The binder covered a surface of strands and loops on a bacterial TfoX N-terminal domain-containing protein, where methionines and aromatic side chains lay among lysines. All structures and outcomes described here were computational predictions, and none was tested in the laboratory.

Target sequence: MPYNAILADQLRPFLLPRKGVTEKSMFGGIAFLINGNMCVGVWKEFLILRMDVVDTPTLLKKPGIRPMDITGKPMRGWLMVEPKGYGNDEELFPLVEQAFGYAAGLPAKSGSGSK

Starting design, a helical minibinder of 94 residues: SLRERIEELIVSLAENYEMLLEMITGDPRLAERMFRLVRDFLRKSRDEEALARLIKRFLRENGLSEKEVEFFIRNFRIDWKEFKRKVREAEAAQ

Backbone model:
């Protein structure tokens, strides 16, 4: 199924110029990685966010944000945002910046060479 | 070279499975084992159903519930048409 290409096109100029950021296609969507760690993604209509678990209760109060629980259990630290939750720049980019900041602080991952 | 281009495609697909399993389980060691499983399979086979069976068995053996396993298999699939097309393109450019 197609993912929200307009959202993906909004994210690219915001994220890709940053040092250590890459984009990767996966399972019908895309992921943006910082130093090998996924920070945000686009899957179907959803913006996917990786957040510090301690911040998630506050974020879950916002319209259109819910736990990523697609396998039947919440995936700790992962949020799905519906279009109403990212529908303008004032909603979208602060969320993306927060997720980027969290992932950028994680230990860098090497490529696949050592596996 | 042709071998290097195909290996890059295979590694990229295996990385997608690794990332997904790490998201689901929070277990990077388990996720790395999934990477190796998928990479090694794709080096020798293009059988979509056989890969799905292999992944399903791996997930069950490592503690995922039947509901989680079925959701994983149903919703997270390689685009086999695109993968095979890219392999054919790499072979034609040799």
């Amino acid at each position: 199924m197609p993912y929200n290409a307009i959202l993906a096109d909004q994210l690219r100029p915001f994220l890709l110029p940053r040092k250590g950021v890459t984009e990767k296609s996966m399972f019908g969507g895309i992921a943006f990685l910082i130093n090998g760690n996924m920070c945000v993604g686009v899957w179907k209509e959803f913006l996917i966010l990786r957040m510090d678990v301690v911040d998630t209760p506050t974020l879950l109060k916002k319209p259109g944000i819910r736990p990523m629980d697609i396998t039947g259990k919440p995936m700790r630290g992962w949020l799905m945002v519906e279009p109403k939750g990212y529908g303008n720049d004032e909603e979208l980019f602060p969320l993306v910046e927060q997720a980027f900041g969290y992932a950028a602080g994680l230990p860098a991952k090497s490529g696949s060479g050592s596996k | 070279s042709l071998r290097e281009r195909i290996e890059e495609l295979i590694v990229s697909l295996a990385e997608n499975y690794e990332m997904l399993l790490e998201m689901i389980t929070g277990d990077p060691r388990l996720a790395e084992r999934m990477f190796r499983l998928v990479r090694d399979f794709l080096r020798k086979s293009r059988d979509e159903e056989a890969l799905a069976r292999l992944i399903k068995r791996f997930l069950r053996e490592n503690g995922l519930s039947e509901k989680e396993v079925e959701f994983f298999i149903r919703n997270f699939r390689i685009d086999w048409k695109e993968f095979k097309r890219k392999v054919r393109e790499a072979e034609a450019a040799q």

In the starting model, binder helix 1 ran along target K24 to F27 and reached target M68, M75 and W78. Helix 4 met target F27, W43, I70 and T71, and helix 2 lay by the target's C-terminal tail. A script chose the edits, all in the binder, and each variant was built on and compared with the best design so far, called the incumbent.

Variant 1, E32L/R39P, underperformed the starting design in silico. Position 32 of helix 2 had no lasting contact with either side chain, but R39 had donated a hydrogen bond to the backbone of target K115. Proline lost that bond and, lacking an amide hydrogen, may also have disturbed the helix.

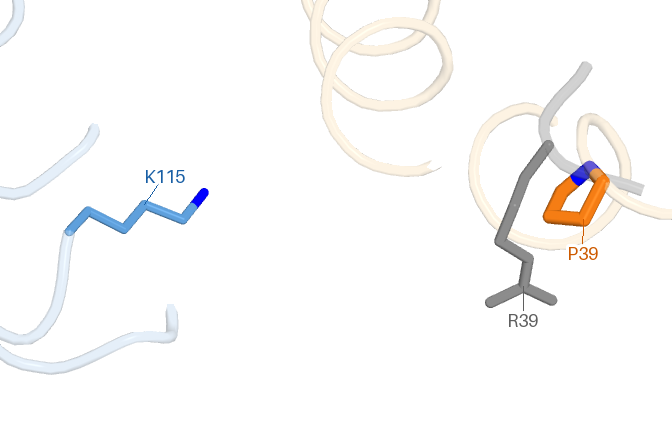
Close-up of R39P near target K115, with the old side chain gray, the new one orange and target residues blue. Dashes in these pictures mark polar contacts in a single prediction; some don't hold up in repeat predictions, and the text doesn't count them.

Variant 2, E22P/E32P/F76S/R77M, underperformed by a wide margin and could not be placed reliably on the target. Binder E22 had formed a salt bridge with target K109, F76 had rested against target F27, W43 and I70, and R77 had only grazed target F27. Prolines in helices 1 and 2 and the loss of a large nonpolar side chain from helix 4 were all plausible causes.

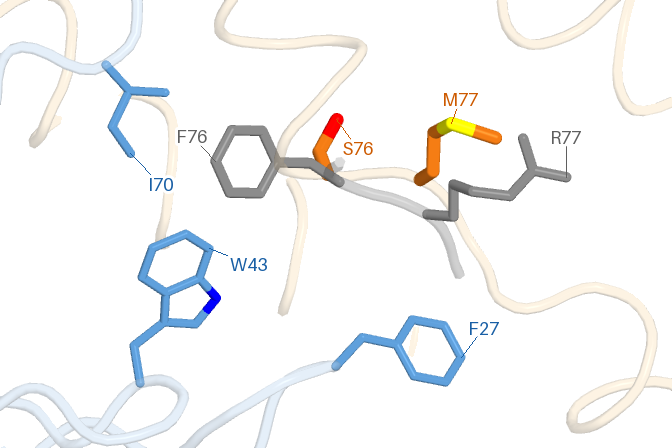
F76S/R77M with target F27, W43 and I70.

Variant 3, E22L/F35W, also underperformed heavily in silico, with no dependable binding mode. Leucine could not replace the salt bridge from binder E22 to target K109, while tryptophan added bulk where F35 had lain against target S112 and K115. Either edit could have been responsible.

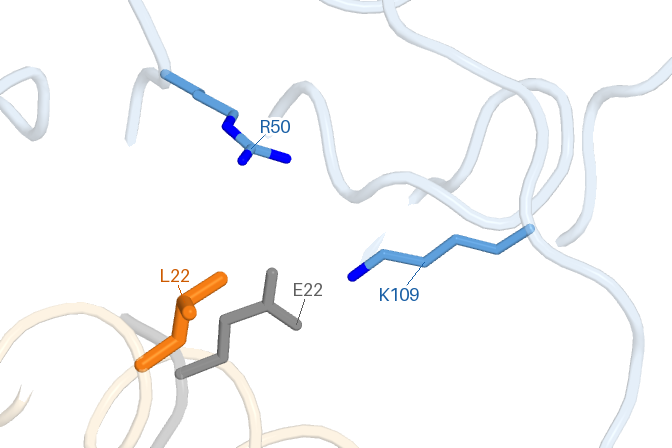
E22L beside target R50 and K109, with the variant overlaid on the earlier design's pose.

Variant 4, N16R/Y17M/M19N/G26E, greatly underperformed the incumbent. Binder R16 kept the asparagine's hydrogen bond to the backbone of target S25, but not its contacts with target K24, M26 and F27. Binder M19 had nestled among target K24, M26, L33 and M38, whereas the shorter, polar N19 reached only M26. Binder M17 lost the tyrosine's contact with target F27, and the loop residue E26 merely skimmed the target. Hydrogen bonds from binder S12 to target K24 disappeared too, suggesting a general loosening of helix 1.

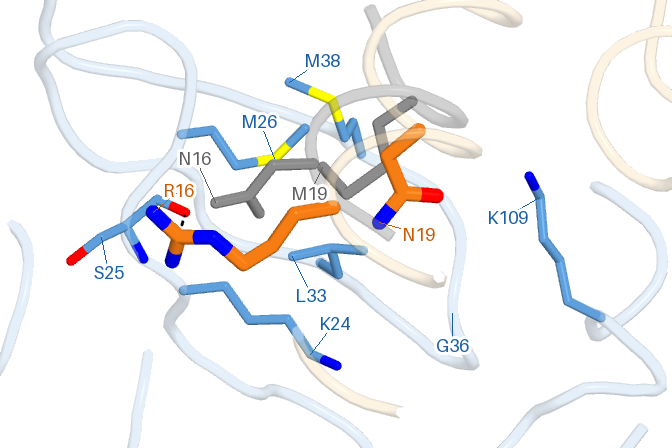
M19N/N16R with target K24, S25, M26, L33, G36, M38 and K109.

Variant 5, Y17R/R36K, underperformed markedly in silico. Binder Y17 had leaned on target F27, arginine did not, and the bonds from S12 to target K24 were again lost. Position 36 stayed away from the target throughout, so the likelier cause was a charge replacing an aromatic ring beside the target's phenylalanine.

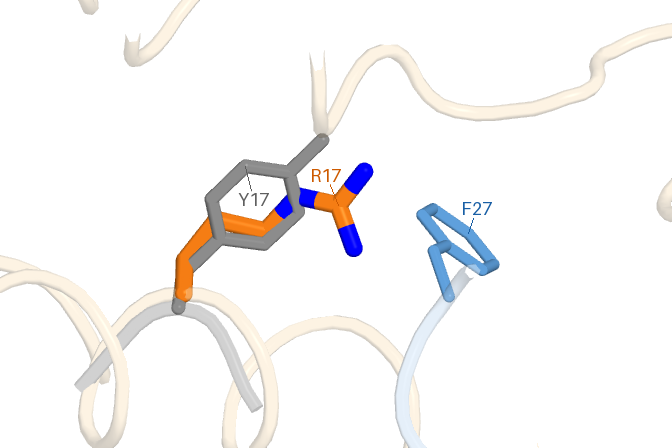
Y17R next to target F27.

Variant 6, E22K/F35Y/F71Y/F76W, underperformed severely, and its position on the target was uncertain. E22K put a positive charge where the binder had paired with target K109. The other edits enlarged phenylalanines that had met the target's tail (F35), its I70 and T71 (F71), and its F27, W43 and I70 (F76). Repulsion and crowding could not be told apart as explanations.

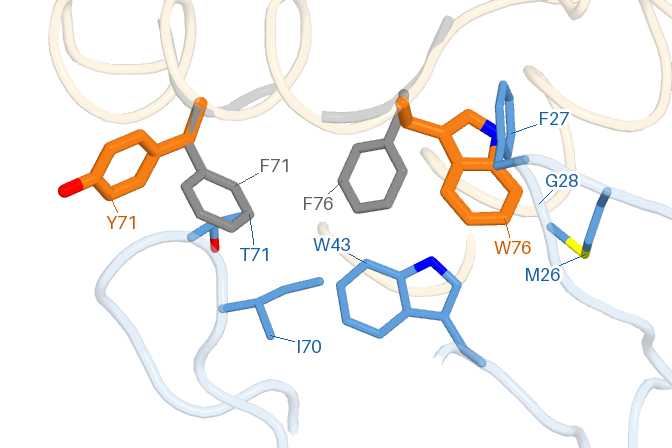
F76W/F71Y with target M26, F27, G28, W43, I70 and T71, the variant superposed on the earlier design's pose.

Variant 7, M19K/F76L, underperformed in silico. Binder K19 still touched target M26 and added a hydrogen bond to the backbone of target G36, but gave up target K24, L33 and M38. Binder L76 only brushed target F27, losing W43 and I70. The new polar bond apparently did not repay the lost nonpolar contact.

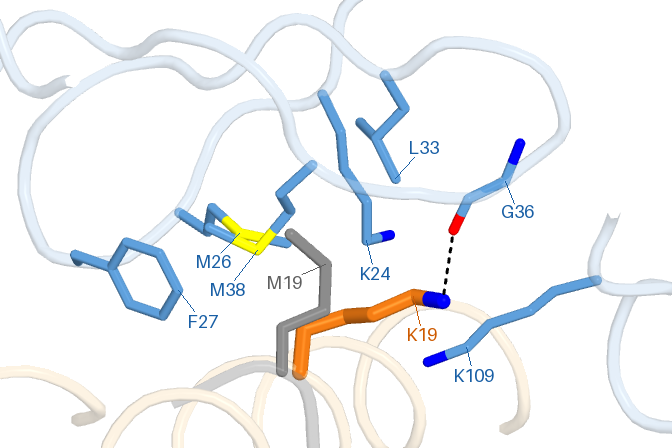
M19K among target K24, M26, F27, L33, G36, M38 and K109.

Variant 8, N16H/E18I, underperformed by a large margin and yielded no trustworthy complex. The small amide of binder N16 had hydrogen-bonded to target K24 and the S25 backbone while fitting against target M26 and F27, an arrangement that a histidine ring might not reproduce. E18I also removed the charge that had paired with target K115.

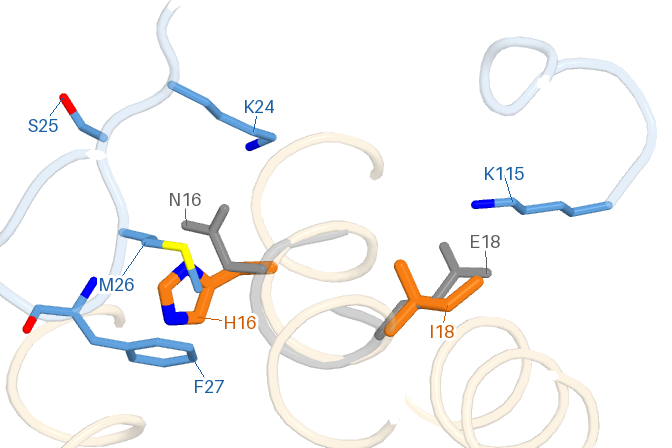
N16H/E18I with target K24, S25, M26, F27 and K115, the variant overlaid on the earlier design's pose.

Variant 9, E15L/M23E, strongly underperformed in silico, again without a reliable placement. Binder M23 had sat against target M68, M75 and W78, a nonpolar patch where burying a carboxylate would probably be costly. E15L additionally removed the acidic partner of target K24.

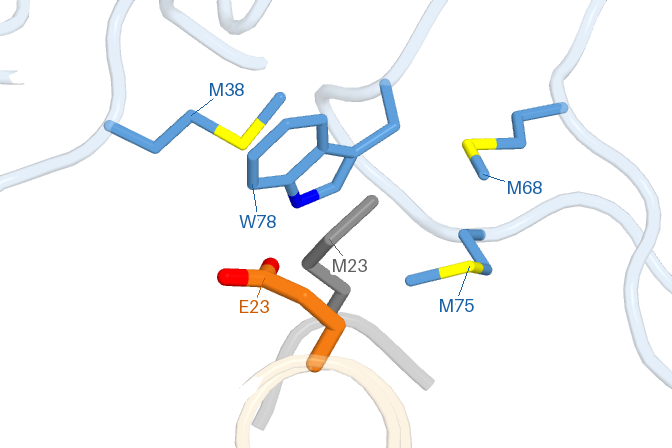
M23E with target M38, M68, M75 and W78.

Variant 10, I24M/F35R, outperformed the starting design in silico and became the incumbent. Binder M24 kept the isoleucine's contact with target M75 but not with T71, and R35 gave up the phenylalanine's hold on the target's tail. Elsewhere, binder E22 gained a salt bridge with target R50, and binder N75 and I78 met target F27 as F76 left it. Arginine may have suited an exposed position, or flexible methionine may have let the helices settle differently, but neither edit was tested alone.

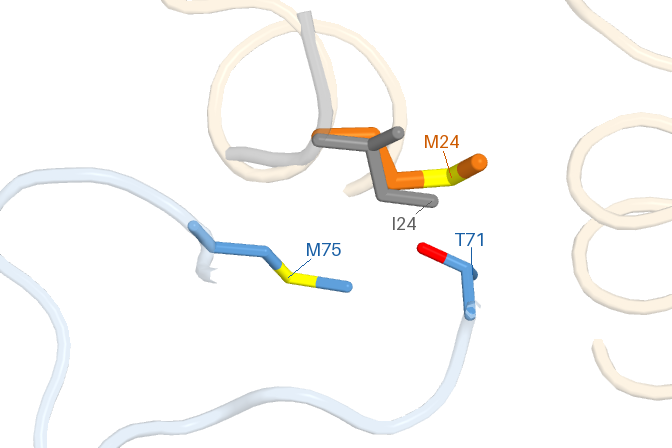
I24M with target T71 and M75.

Variant 11, E32R/R35Q, substantially underperformed the new incumbent. Binder R32 only skirted target S112 to S114, and position 35 had no persistent contact before or after, so local contacts did not explain the result. Farther away, the salt bridge from binder E22 to target R50 was lost, as were the contacts of binder N75 and I78 with target F27.

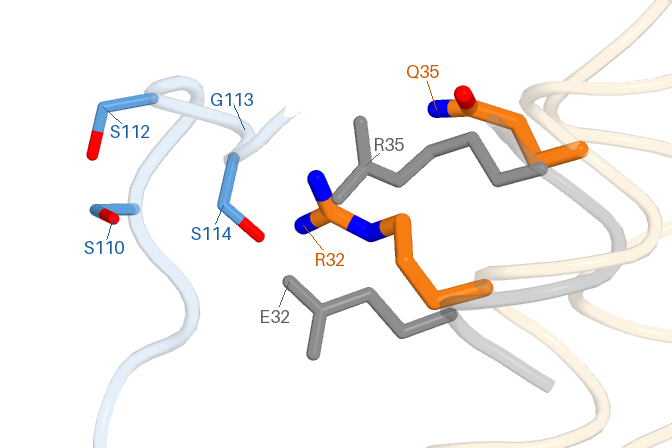
E32R/R35Q near target S110, S112, G113 and S114.

Variant 12, Y17M/K67R/N75L/I78T, outperformed the incumbent in silico and replaced it, carrying I24M/F35R forward. Binder R67 retained the lysine's contact with target T71 and added a hydrogen bond to the backbone of target I70. Binder M17, L75 and T78 all touched target F27, like their predecessors, and leucine plausibly offered that ring a better nonpolar partner than asparagine. No single edit could be credited, although Y17M, also present in variant 4, was evidently acceptable here.

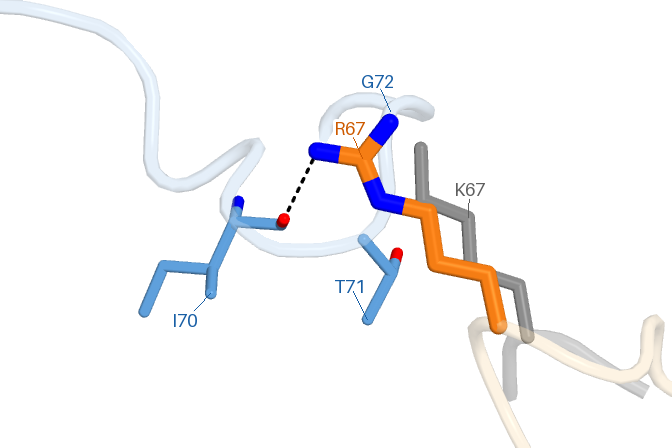
K67R with target I70, T71 and G72.

Variant 13, M23L/E68D/F71V/D79F, underperformed sharply, and the binder shifted on the target. Binder L23 traded target M68 for M75. In helix 4, D68 kept a salt bridge with target K73 but lost T71, V71 no longer reached target I70, and F79 lost the aspartate's contact with target M26 and hydrogen bond to the F27 backbone. Binder S12 and N16 also released target K24, so the changes seemed to have unseated helix 1 as well.

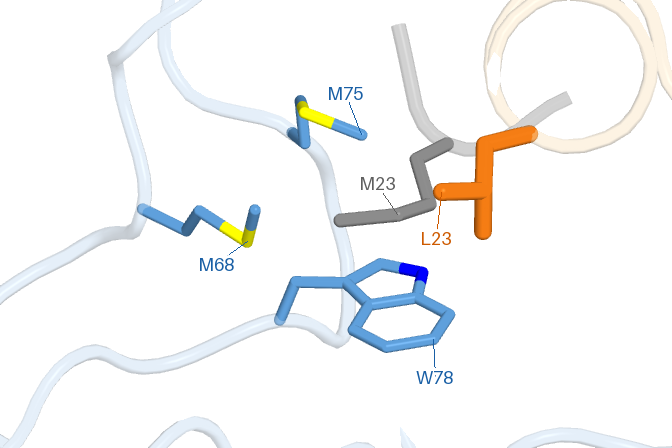
M23L with target M68, M75 and W78.

Variant 14, E18R/R35K, performed on a par with the incumbent in silico and was not kept. Binder E18 no longer had a regular partner, and arginine brought a like charge near target K109 without evident cost. Lysine at binder position 35, like arginine, only grazed the target's tail. Both positions appeared peripheral.

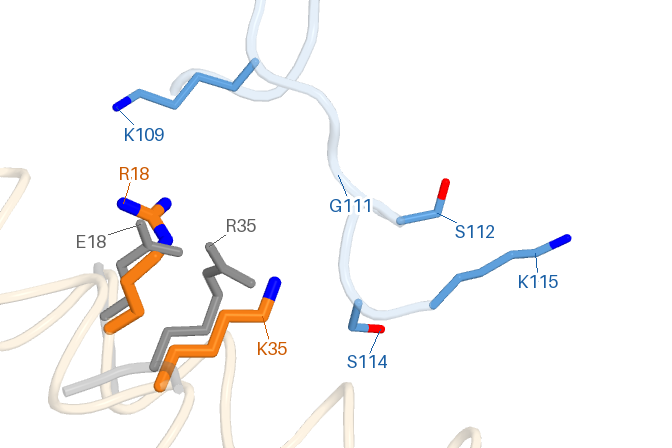
R35K/E18R with target K109, G111, S112, S114 and K115.

Variant 15, M24Y/D79L, underperformed considerably. Binder Y24 kept the contact with target M75 and added a hydrogen bond to target T71. Binder L79 still touched target F27 but could not bond to its backbone, and S12 and N16 lost their bonds to target K24. The resemblance to variant 13 suggested that binder D79 helped hold the interface in register.

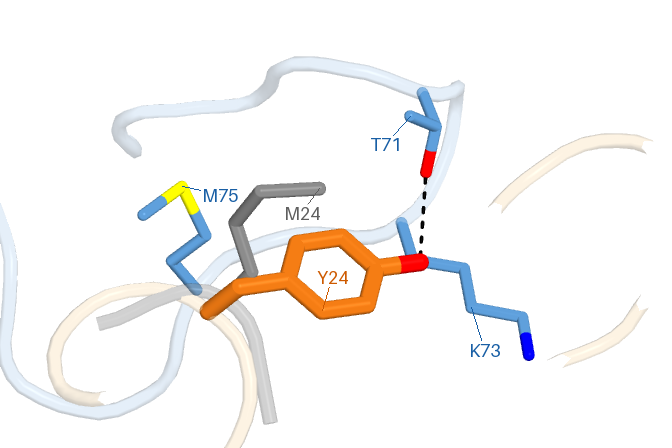
M24Y with target T71, K73 and M75.

Variant 16, M19T/E22V/R35I/F71L, underperformed the incumbent in silico. Binder T19 kept target M26 and exchanged L33 for M38, L71 retained target I70 and T71, and I35 stayed clear of the target. Binder V22 forfeited the salt bridges with target R50 and K109, and R67 lost its backbone hydrogen bond. These polar losses offered the simplest explanation.

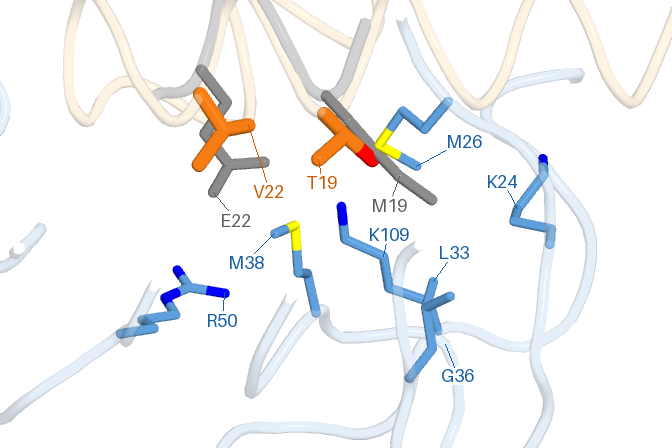
M19T/E22V with target K24, M26, L33, G36, M38, R50 and K109.

Variant 17, S12Q/L20Y/M23F/M24Y, underperformed by a wide margin. Binder Q12 lost the serine's bonds to target K24. Binder Y20 added contact with target M26 and a bond to the F27 backbone, F23 swapped target M68 for M38, and Y24 stayed on target M75. Binder N16 and M17, however, left target F27, suggesting that the added bulk had displaced helix 1.

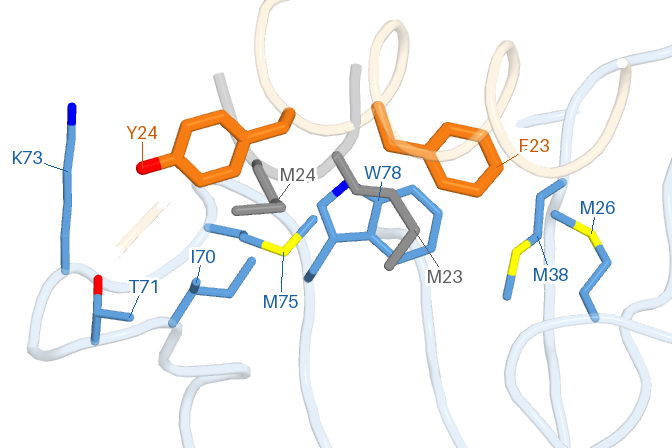
M23F/M24Y with target M26, M38, I70, T71, K73, M75 and W78.

Variant 18, E18N/M24Y/R67Q/E68Q, roughly matched the incumbent in silico, which therefore stayed. Binder Q67 bonded to the backbone of target T71 instead of I70, Q68 kept target T71 without the K73 salt bridge, and N18 brushed target K109. Binder Y24 lay against target T71 and M75. Its tolerance here pointed to the accompanying edits in variants 15 and 17 as the likelier liabilities.

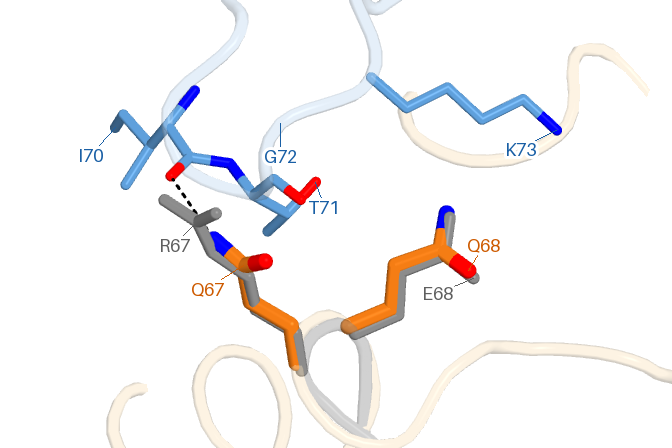
R67Q/E68Q with target I70, T71, G72 and K73.

Variant 19, E15Y/N16Y/M19I/D79I, underperformed greatly in silico and sat differently on the target. Binder Y15 went from slight contact to lying against target K24, L33 and S112 and bonding to the G36 backbone. Binder Y16 kept the bond to target S25 but lost F27 and the bond to K24, I19 lost target L33, and I79 lost the bond to the target F27 backbone. Binder S12 also let go of target K24. The added aromatic contact seemingly could not replace this polar network.

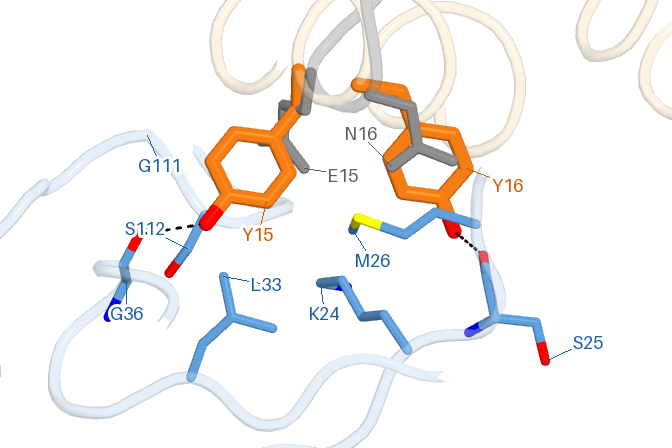
N16Y/E15Y with target K24, S25, M26, L33, G36, G111 and S112.

The best design overall was variant 12, which carried Y17M/I24M/F35R/K67R/N75L/I78T. It far outperformed the starting design in silico, and its interface was predicted with confidence.

Final sequence: SLRERIEELIVSLAENMEMLLEMMTGDPRLAERMRRLVRDFLRKSRDEEALARLIKRFLRENGLSEREVEFFIRLFRTDWKEFKRKVREAEAAQ

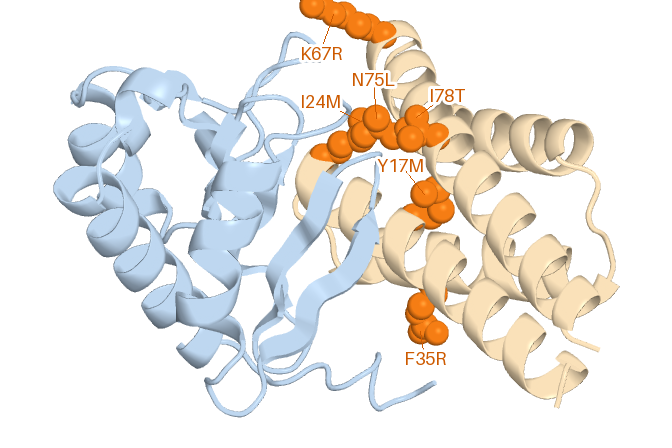
The whole final complex, with the target pale blue, the binder pale orange and side chains that differ from the start as orange spheres.

Because edits always came in groups, preferences at single positions remained inferences. The predictions favored a binder that surrounded target F27 with largely nonpolar side chains (M17, L20, L75 and T78) and secured the adjoining target residues, K24 to F27, through hydrogen bonds from the small polar S12, N16 and D79. Every variant that replaced one of those three underperformed heavily. Flexible methionines were favored at binder position 19, against target M26 and L33, and at 23, against target M68 and W78. Binder position 22 appeared to need an acid facing target R50 and K109.

Near target I70, T71 and M75, the models favored phenylalanine at binder position 71 and accepted methionine or tyrosine at 24, along with arginine or glutamine at 67 to bond to the target backbone. They tolerated changes at binder position 18 and either basic residue at 35. The predictions argued against prolines within helices, charges facing nonpolar patches, loss of the acid at 22, and bulky replacements for the small hydrogen-bonding residues, even when the larger side chains made new contacts.